Biochemist: The target is a DUF5606 domain-containing protein from Chitinophagaceae.

Target sequence: MVYSKLISITGLPGLFEMVGSKTDGAIVRSLEDKTTKFVSSRVHNFSHLESIEVYTVRENVNLVEVFQAMDKSKEKVPAENDAKAVKAYFEKVYADMDFDRVYASDMKKMVKWFNILKANAVELKLSEEETEENEG

Starting nanobody: QVKLEESGGGLVQAGGSLRLSCAASGSSPEILGMGWFRQAPGKEREFVADILFESGRTYYADSVKGRFTIYRDNYKNTVYLQMNSLKPEDTAVYYCNAFDEEELQHYWGQGTQVTVSS

This is the structural model for those sequences.
Amino acid sequence: MVYSKLISITGLPGLFEMVGSKTDGAIVRSLEDKTTKFVSSRVHNFSHLESIEVYTVRENVNLVEVFQAMDKSKEKVPAENDAKAVKAYFEKVYADMDFDRVYASDMKKMVKWFNILKANAVELKLSEEETEENEG
Amino acid sequence: QVKLEESGGGLVQAGGSLRLSCAASGSSPEILGMGWFRQAPGKEREFVADILFESGRTYYADSVKGRFTIYRDNYKNTVYLQMNSLKPEDTAVYYCNAFDEEELQHYWGQGTQVTVSS
């Protein structure tokens, strides 16, 4: 499953793979229950995961870099709804994160999405990284 | 309208194999993909596997990964589910499913019973 095809949808929990495009929406597959459905763009906003950035105390980073750090860490991923544990976790795993601008709700979402990505064996890399690795 | 006809169900001992077939007929050339759901008594219908026709990409429920294989006959609008290493927990009615990307809805077969005895 390719990270570059994953989206989030406002008002719907979890992550989705875009499998078809229509003028007024998208045909998507849920990574949680694997079902296919149509989602209207008149009601929902779609965000490509690979376009999402995270505030740091330096330059912003792509969200995939945070997920890569989480994957490499030996720290146990906390329950997503334990805000204190989640913040403490990111303070250890990605200390450059700007905790004044990255809210508790953002960090909760990162934990939830990471668990979904791992459950679906998603390779945590951008499409440009894939291109560089596949030089022939 | 799309009609789906399943076959290949039956009774098999644990560790055995079955192959389900689903043939789509009717006048809908806009099928995005076909696959299988299953429903055990007292449980909700759950996804098993499907295949997208354009890309050939396959998807599996975690509970069947490595044991079940879905594949398509490109000529016949027919999909097959090879079920190996069957367990009693796989006992269910298996429903063929097609998603029509023009109508934006799922079509379902009548179901075929798979029973795995220990």

Structural biologist: All structures and binding outcomes here are computed predictions, and none has been measured.

Biochemist: Before I order the binder replacement Tyr59Leu, is it expected to hurt binding?

Structural biologist: Yes, predicted binding suffers. Neither this CDR2 variant nor the starting design docks reliably, so contacts can't tell us why. The start remains our baseline.

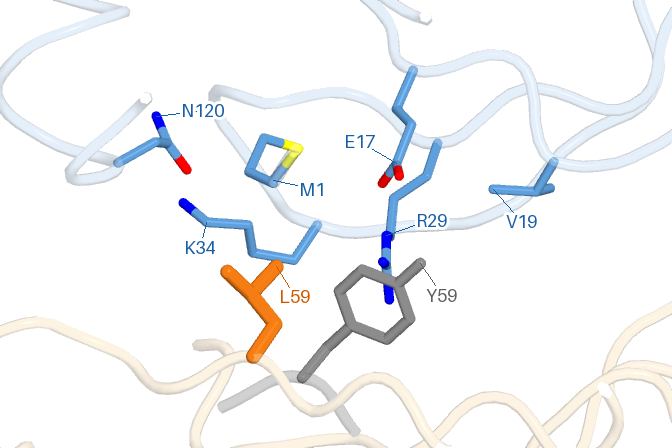
Tyr59Leu with target Glu17 and Arg29, showing the old side chain in gray, the new in orange and target residues in blue. Each close-up shows one of several predicted models, with close polar atoms joined by dashes; the text goes by what most predictions agree on, which may be fewer bonds.

Biochemist: Suppose Leu32Phe + Glu54Asn were present. Would this be a poorer binder?

Structural biologist: No, it is predicted to be better, and becomes the baseline. A defined complex appears on the target's strands. Phe32 in CDR1 rests against target Val19, Gly20, Ile27 and Thr36, while Asn54 in CDR2 hydrogen-bonds to the Val19 backbone. A ring plausibly suits that largely nonpolar patch, and an amide can donate a hydrogen bond where glutamate cannot, but neither replacement is tested alone.

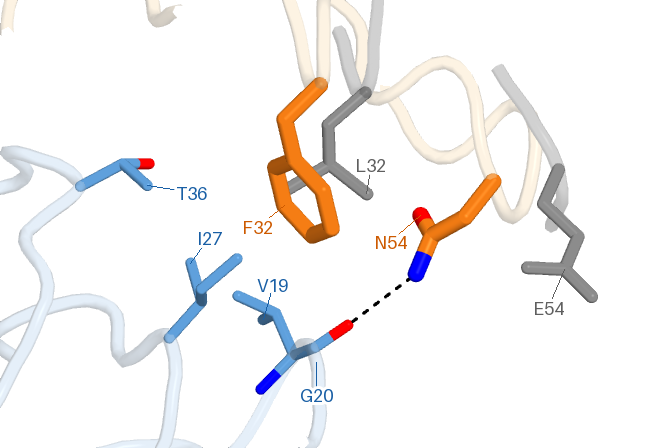
Leu32Phe + Glu54Asn with target Val19, Gly20, Ile27 and Thr36.

Biochemist: Hypothetically, would Leu52Tyr + His106Asn make binding worse or better?

Structural biologist: Far worse, by prediction. In the baseline, Leu52 in CDR2 touches target Val19, and His106 in CDR3 hydrogen-bonds to the backbone of target Thr36. The variant has no dependable placement, and this step can't apportion the blame.

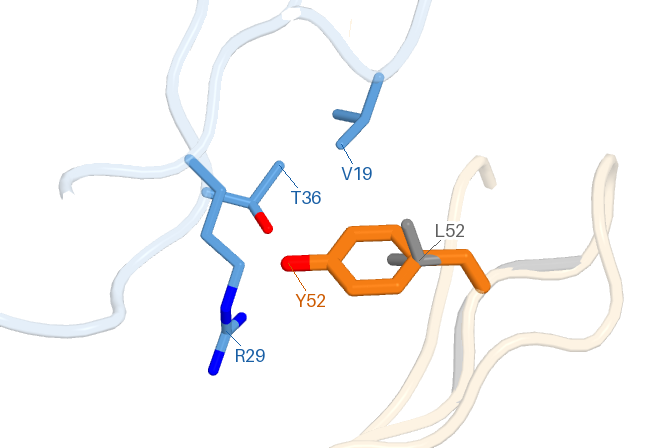
Leu52Tyr overlaid on the baseline pose, with target Val19, Arg29 and Thr36.

Biochemist: In the model, does Leu52Tyr + Ser55Asn tighten or loosen the complex?

Structural biologist: It loosens the modelled complex greatly, leaving the docking uncertain. Binder Ser55 in CDR2 has no consistent target contact to lose, so suspicion falls on Leu52Tyr.

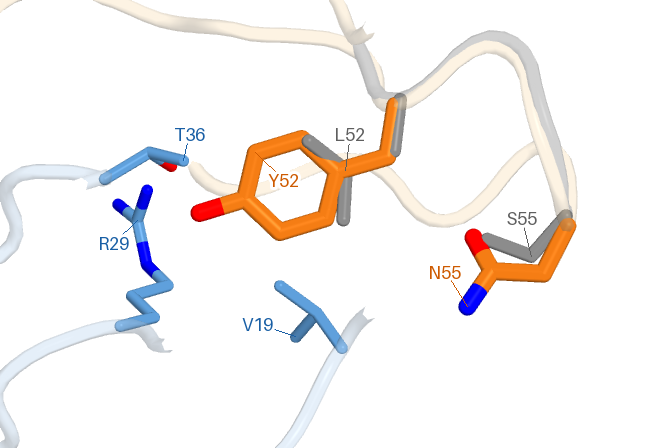
Leu52Tyr + Ser55Asn overlaid on the baseline pose, with target Val19, Arg29 and Thr36.

Biochemist: Before Phe32Trp + Tyr59Thr + Glu101Ala goes on the order sheet, does it hurt binding?

Structural biologist: Yes, predicted binding suffers badly, and no clear arrangement survives. Besides enlarging the ring at binder position 32, it removes Tyr59, which hydrogen-bonds to target Glu17 and lies against Arg29. Glu101 in CDR3 bonds to target Lys22 through its own backbone, which alanine could in principle still do.

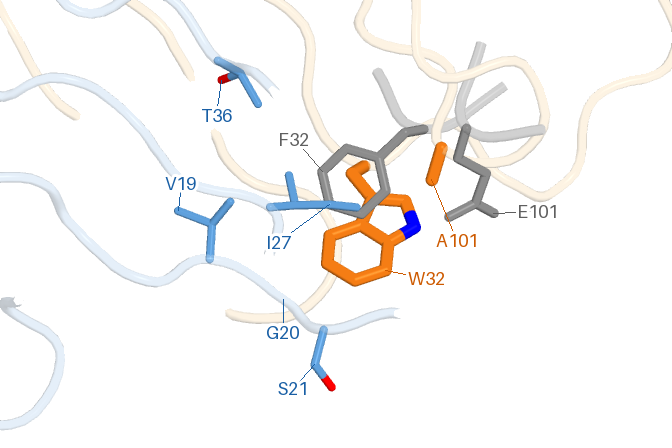
Phe32Trp + Glu101Ala with target Val19, Ser21 and Ile27.

Biochemist: Suppose only Leu52Tyr were present. Would the binder be poorer?

Structural biologist: Yes, far poorer in the prediction. This replacement alone unsettles the docking. Perhaps, in this baseline, the larger ring can't be accommodated where leucine meets target Val19.

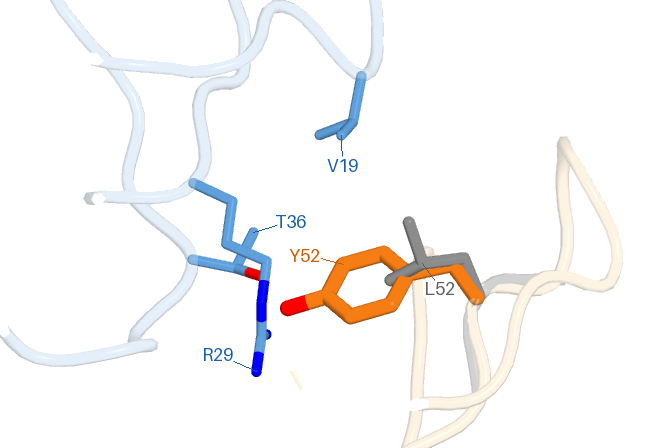
Leu52Tyr overlaid on the baseline pose, with target Val19, Arg29 and Thr36.

Biochemist: Would Leu52Tyr + Arg57Val + Glu101Tyr make binding worse or better?

Structural biologist: Far better, as computed, and all three enter the baseline. Binder Tyr52 now lies against target Val19, Arg29 and Thr36, hydrogen-bonding to the latter two. Binder Tyr101 keeps the backbone bond to target Lys22, adds a bond to the Ser21 backbone, and covers Lys22 and Ile27. In exchange, Val57 in CDR2 gives up arginine's salt bridge to target Glu17, and binder Phe32 leaves Thr36.

So a replacement that is harmful alone can work in company. Removing Arg57 may make room for Tyr52, or Tyr101 may anchor the complex; this step doesn't distinguish them.

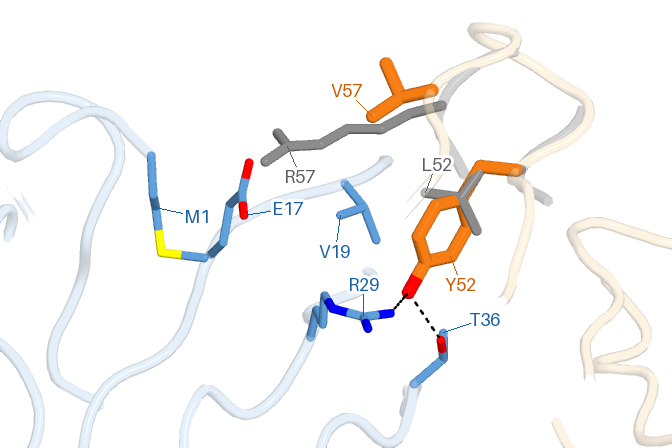
Leu52Tyr + Arg57Val with target Glu17, Val19, Arg29 and Thr36.

Biochemist: Does Asn54Trp + Tyr59Lys + Phe99Thr tighten or loosen the modelled complex?

Structural biologist: It loosens sharply, with no reliable docking predicted. The binder loses the side chains bonding to target Val19 and Glu17, plus Phe99, the CDR3 ring against target Ile27, Thr36 and Lys37. Any of these losses could matter.

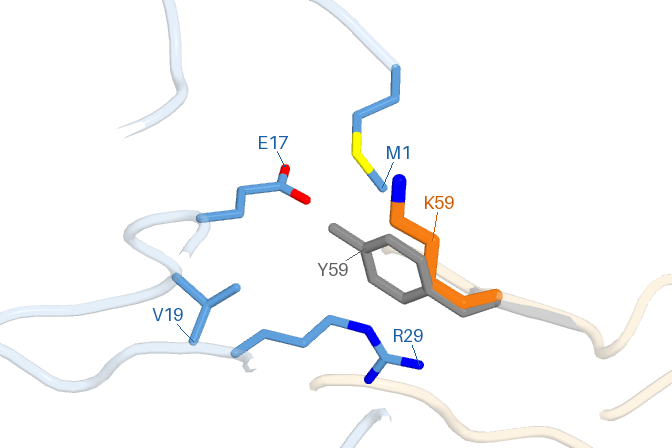
Tyr59Lys overlaid on the baseline pose, with target Glu17 and Arg29.

Biochemist: Before I order Tyr59Phe + Leu104Ile, does it hurt binding?

Structural biologist: Yes, predicted binding suffers severely, and the placement becomes uncertain. Phenylalanine lacks the hydroxyl that bonds to target Glu17. Isoleucine branches differently from Leu104, which nestles from CDR3 against target Lys22 and Phe38. Even conservative replacements can remove a needed group or shape.

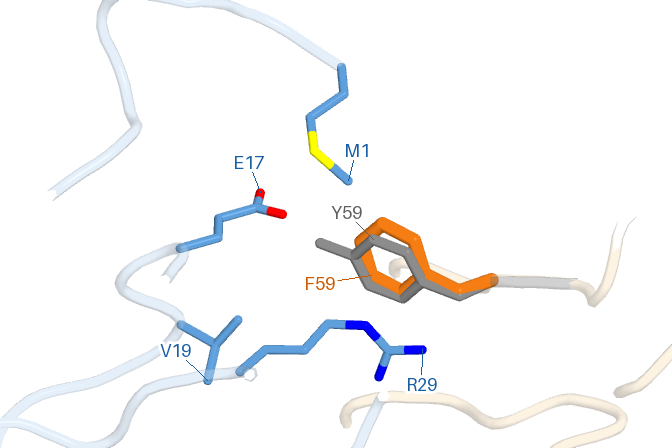
Tyr59Phe overlaid on the baseline pose, with target Glu17 and Arg29.

Biochemist: Suppose the binder carried Tyr52Glu + Tyr59Trp + Leu104Thr. Would it be poorer?

Structural biologist: Yes, much poorer by prediction, with no settled complex. Both binder tyrosines touching target Arg29 change, and threonine offers target Phe38 less nonpolar surface. Glutamate might pair with Arg29 in principle, but nothing here supports that.

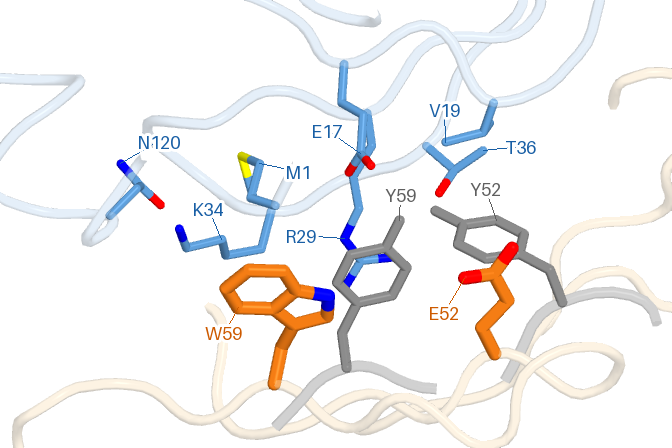
Tyr52Glu + Tyr59Trp with target Glu17, Val19, Arg29 and Thr36.

Biochemist: Hypothetically, is binding worse or better with Tyr59His + Tyr101Glu?

Structural biologist: Far worse in the model, which can't place the binder reliably. The shorter histidine may not reach target Glu17, and restoring glutamate removes the ring over target Lys22 and Ile27. Either could be responsible.

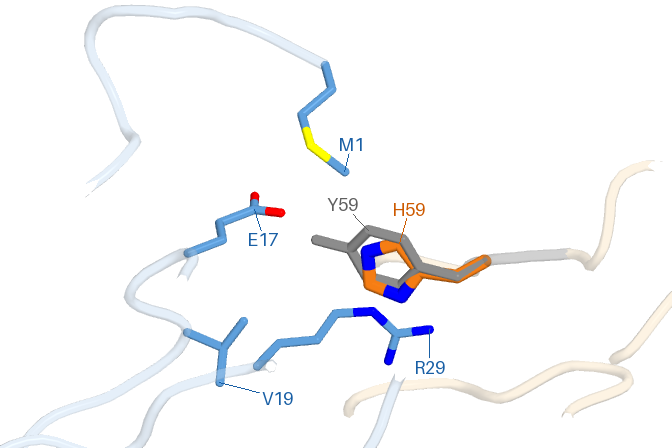
Tyr59His overlaid on the baseline pose, with target Glu17 and Arg29.

Biochemist: Computationally, does Leu104Trp tighten or loosen the complex?

Structural biologist: It loosens the modelled complex drastically, leaving no clear binding mode. Leucine fits against target Lys22 and Phe38, and I infer that tryptophan is too bulky there.

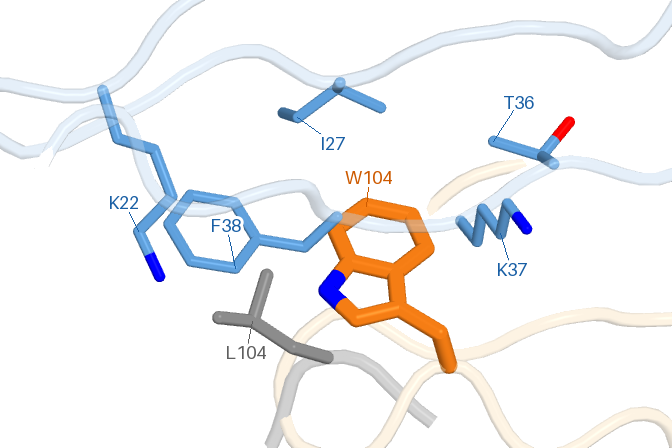
Leu104Trp with target Lys22 and Phe38.

Biochemist: Before I put His106Asn on the order sheet, does it hurt binding?

Structural biologist: No, it is predicted to help, and joins the baseline. Asparagine keeps the hydrogen bond to the target's Thr36 backbone without histidine's packing there. The binder's framework Phe37 gains contact with target Lys34, while Tyr52 loses its hydrogen bond to target Arg29. The smaller side chain may let the binder settle differently. Its earlier pairing with Leu52Tyr probably hid any benefit.

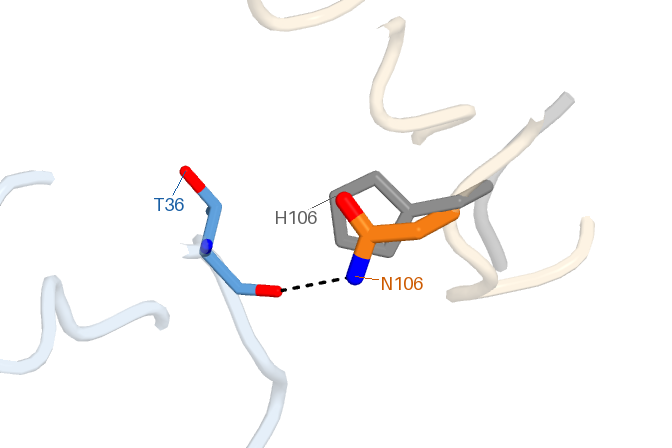
His106Asn with target Thr36.

Biochemist: Suppose Phe99Tyr + Tyr101Arg + Asn106His were present. Would the binder be poorer?

Structural biologist: Yes, far poorer as predicted, without dependable docking. This undoes the previous step, adds a hydroxyl to the ring touching target Ile27, and puts a positive charge near target Lys22. Each could contribute.

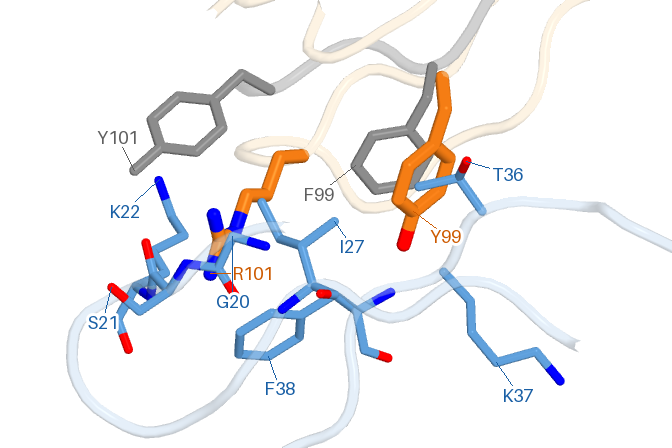
Phe99Tyr + Tyr101Arg overlaid on the baseline pose, with target Lys22, Ile27 and Lys37.

Biochemist: Would Gly33Pro + Tyr52Leu + Asn54Glu make binding worse or better?

Structural biologist: Much worse, by prediction. Pro33 in CDR1 gains a contact with target Thr36 that glycine lacks, but binder positions 52 and 54 disengage, and Phe32 comes off target Val19 and Ile27. The new contact apparently can't make up for losing that grip.

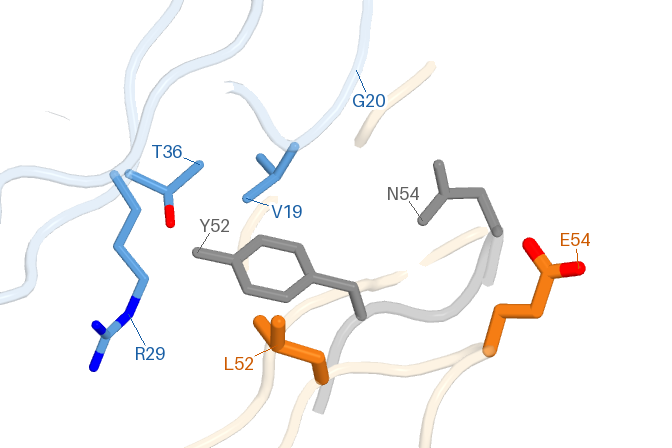
Tyr52Leu + Asn54Glu with target Val19, Arg29 and Thr36.

Biochemist: In the model, does Asp50Glu + Tyr59Gln tighten or loosen the complex?

Structural biologist: It loosens the modelled complex. Glu50 in CDR2 keeps aspartate's salt bridge to target Arg29 and adds packing, but Gln59 only grazes Glu17 and Arg29. Binder Tyr52 also loses its hold on Arg29 and Thr36, suggesting these CDR2 side chains position one another.

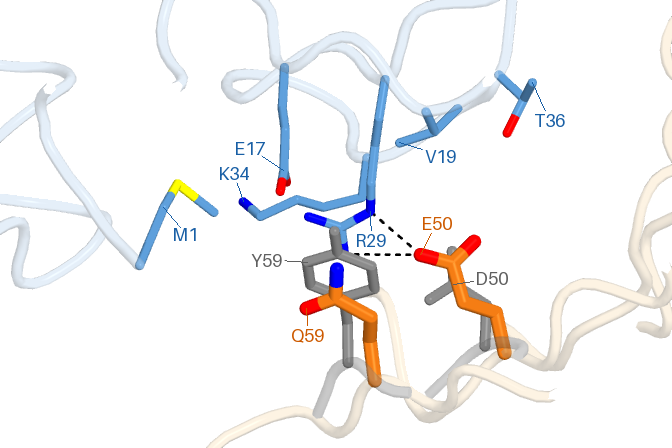
Asp50Glu + Tyr59Gln with target Glu17, Arg29 and Thr36.

Biochemist: Which design comes out best overall?

Structural biologist: The one carrying Leu32Phe + Leu52Tyr + Glu54Asn + Arg57Val + Glu101Tyr + His106Asn. It is predicted to bind far better than the start, with a confidently modelled interface.

Final sequence: QVKLEESGGGLVQAGGSLRLSCAASGSSPEIFGMGWFRQAPGKEREFVADIYFNSGVTYYADSVKGRFTIYRDNYKNTVYLQMNSLKPEDTAVYYCNAFDYEELQNYWGQGTQVTVSS

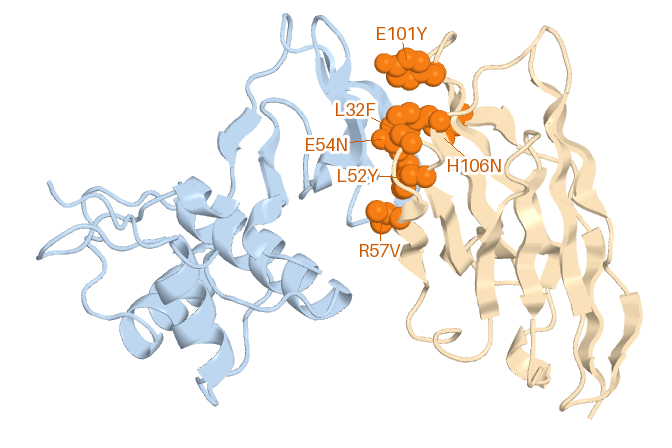
The final complex, with the target pale blue, the binder pale orange and side chains differing from the start as orange spheres.

Biochemist: So what does this target want from a binder?

Structural biologist: The predictions favor aromatic rings across its strands: binder Phe32 on target Val19 and Ile27, Phe99 on Ile27, Thr36 and Lys37, and Tyr101 on Lys22 and Ile27. Framework Phe37 and Phe47 meet target Lys34, and binder Leu104 fits against Lys22 and Phe38.

They also favor well-placed polar groups. Binder Asp50, Tyr52 and Tyr59 surround target Arg29, the aspartate forming a salt bridge and the tyrosines bonding to Thr36 and Glu17, respectively. The binder's small amides, Asn54 and Asn106, bond to the target backbone.

They disfavor tryptophan at binder position 104, and Tyr52 without Val57 and Tyr101 alongside. Every step replacing Tyr59 also fares worse, though mostly with other replacements present, so keeping it is the safer choice.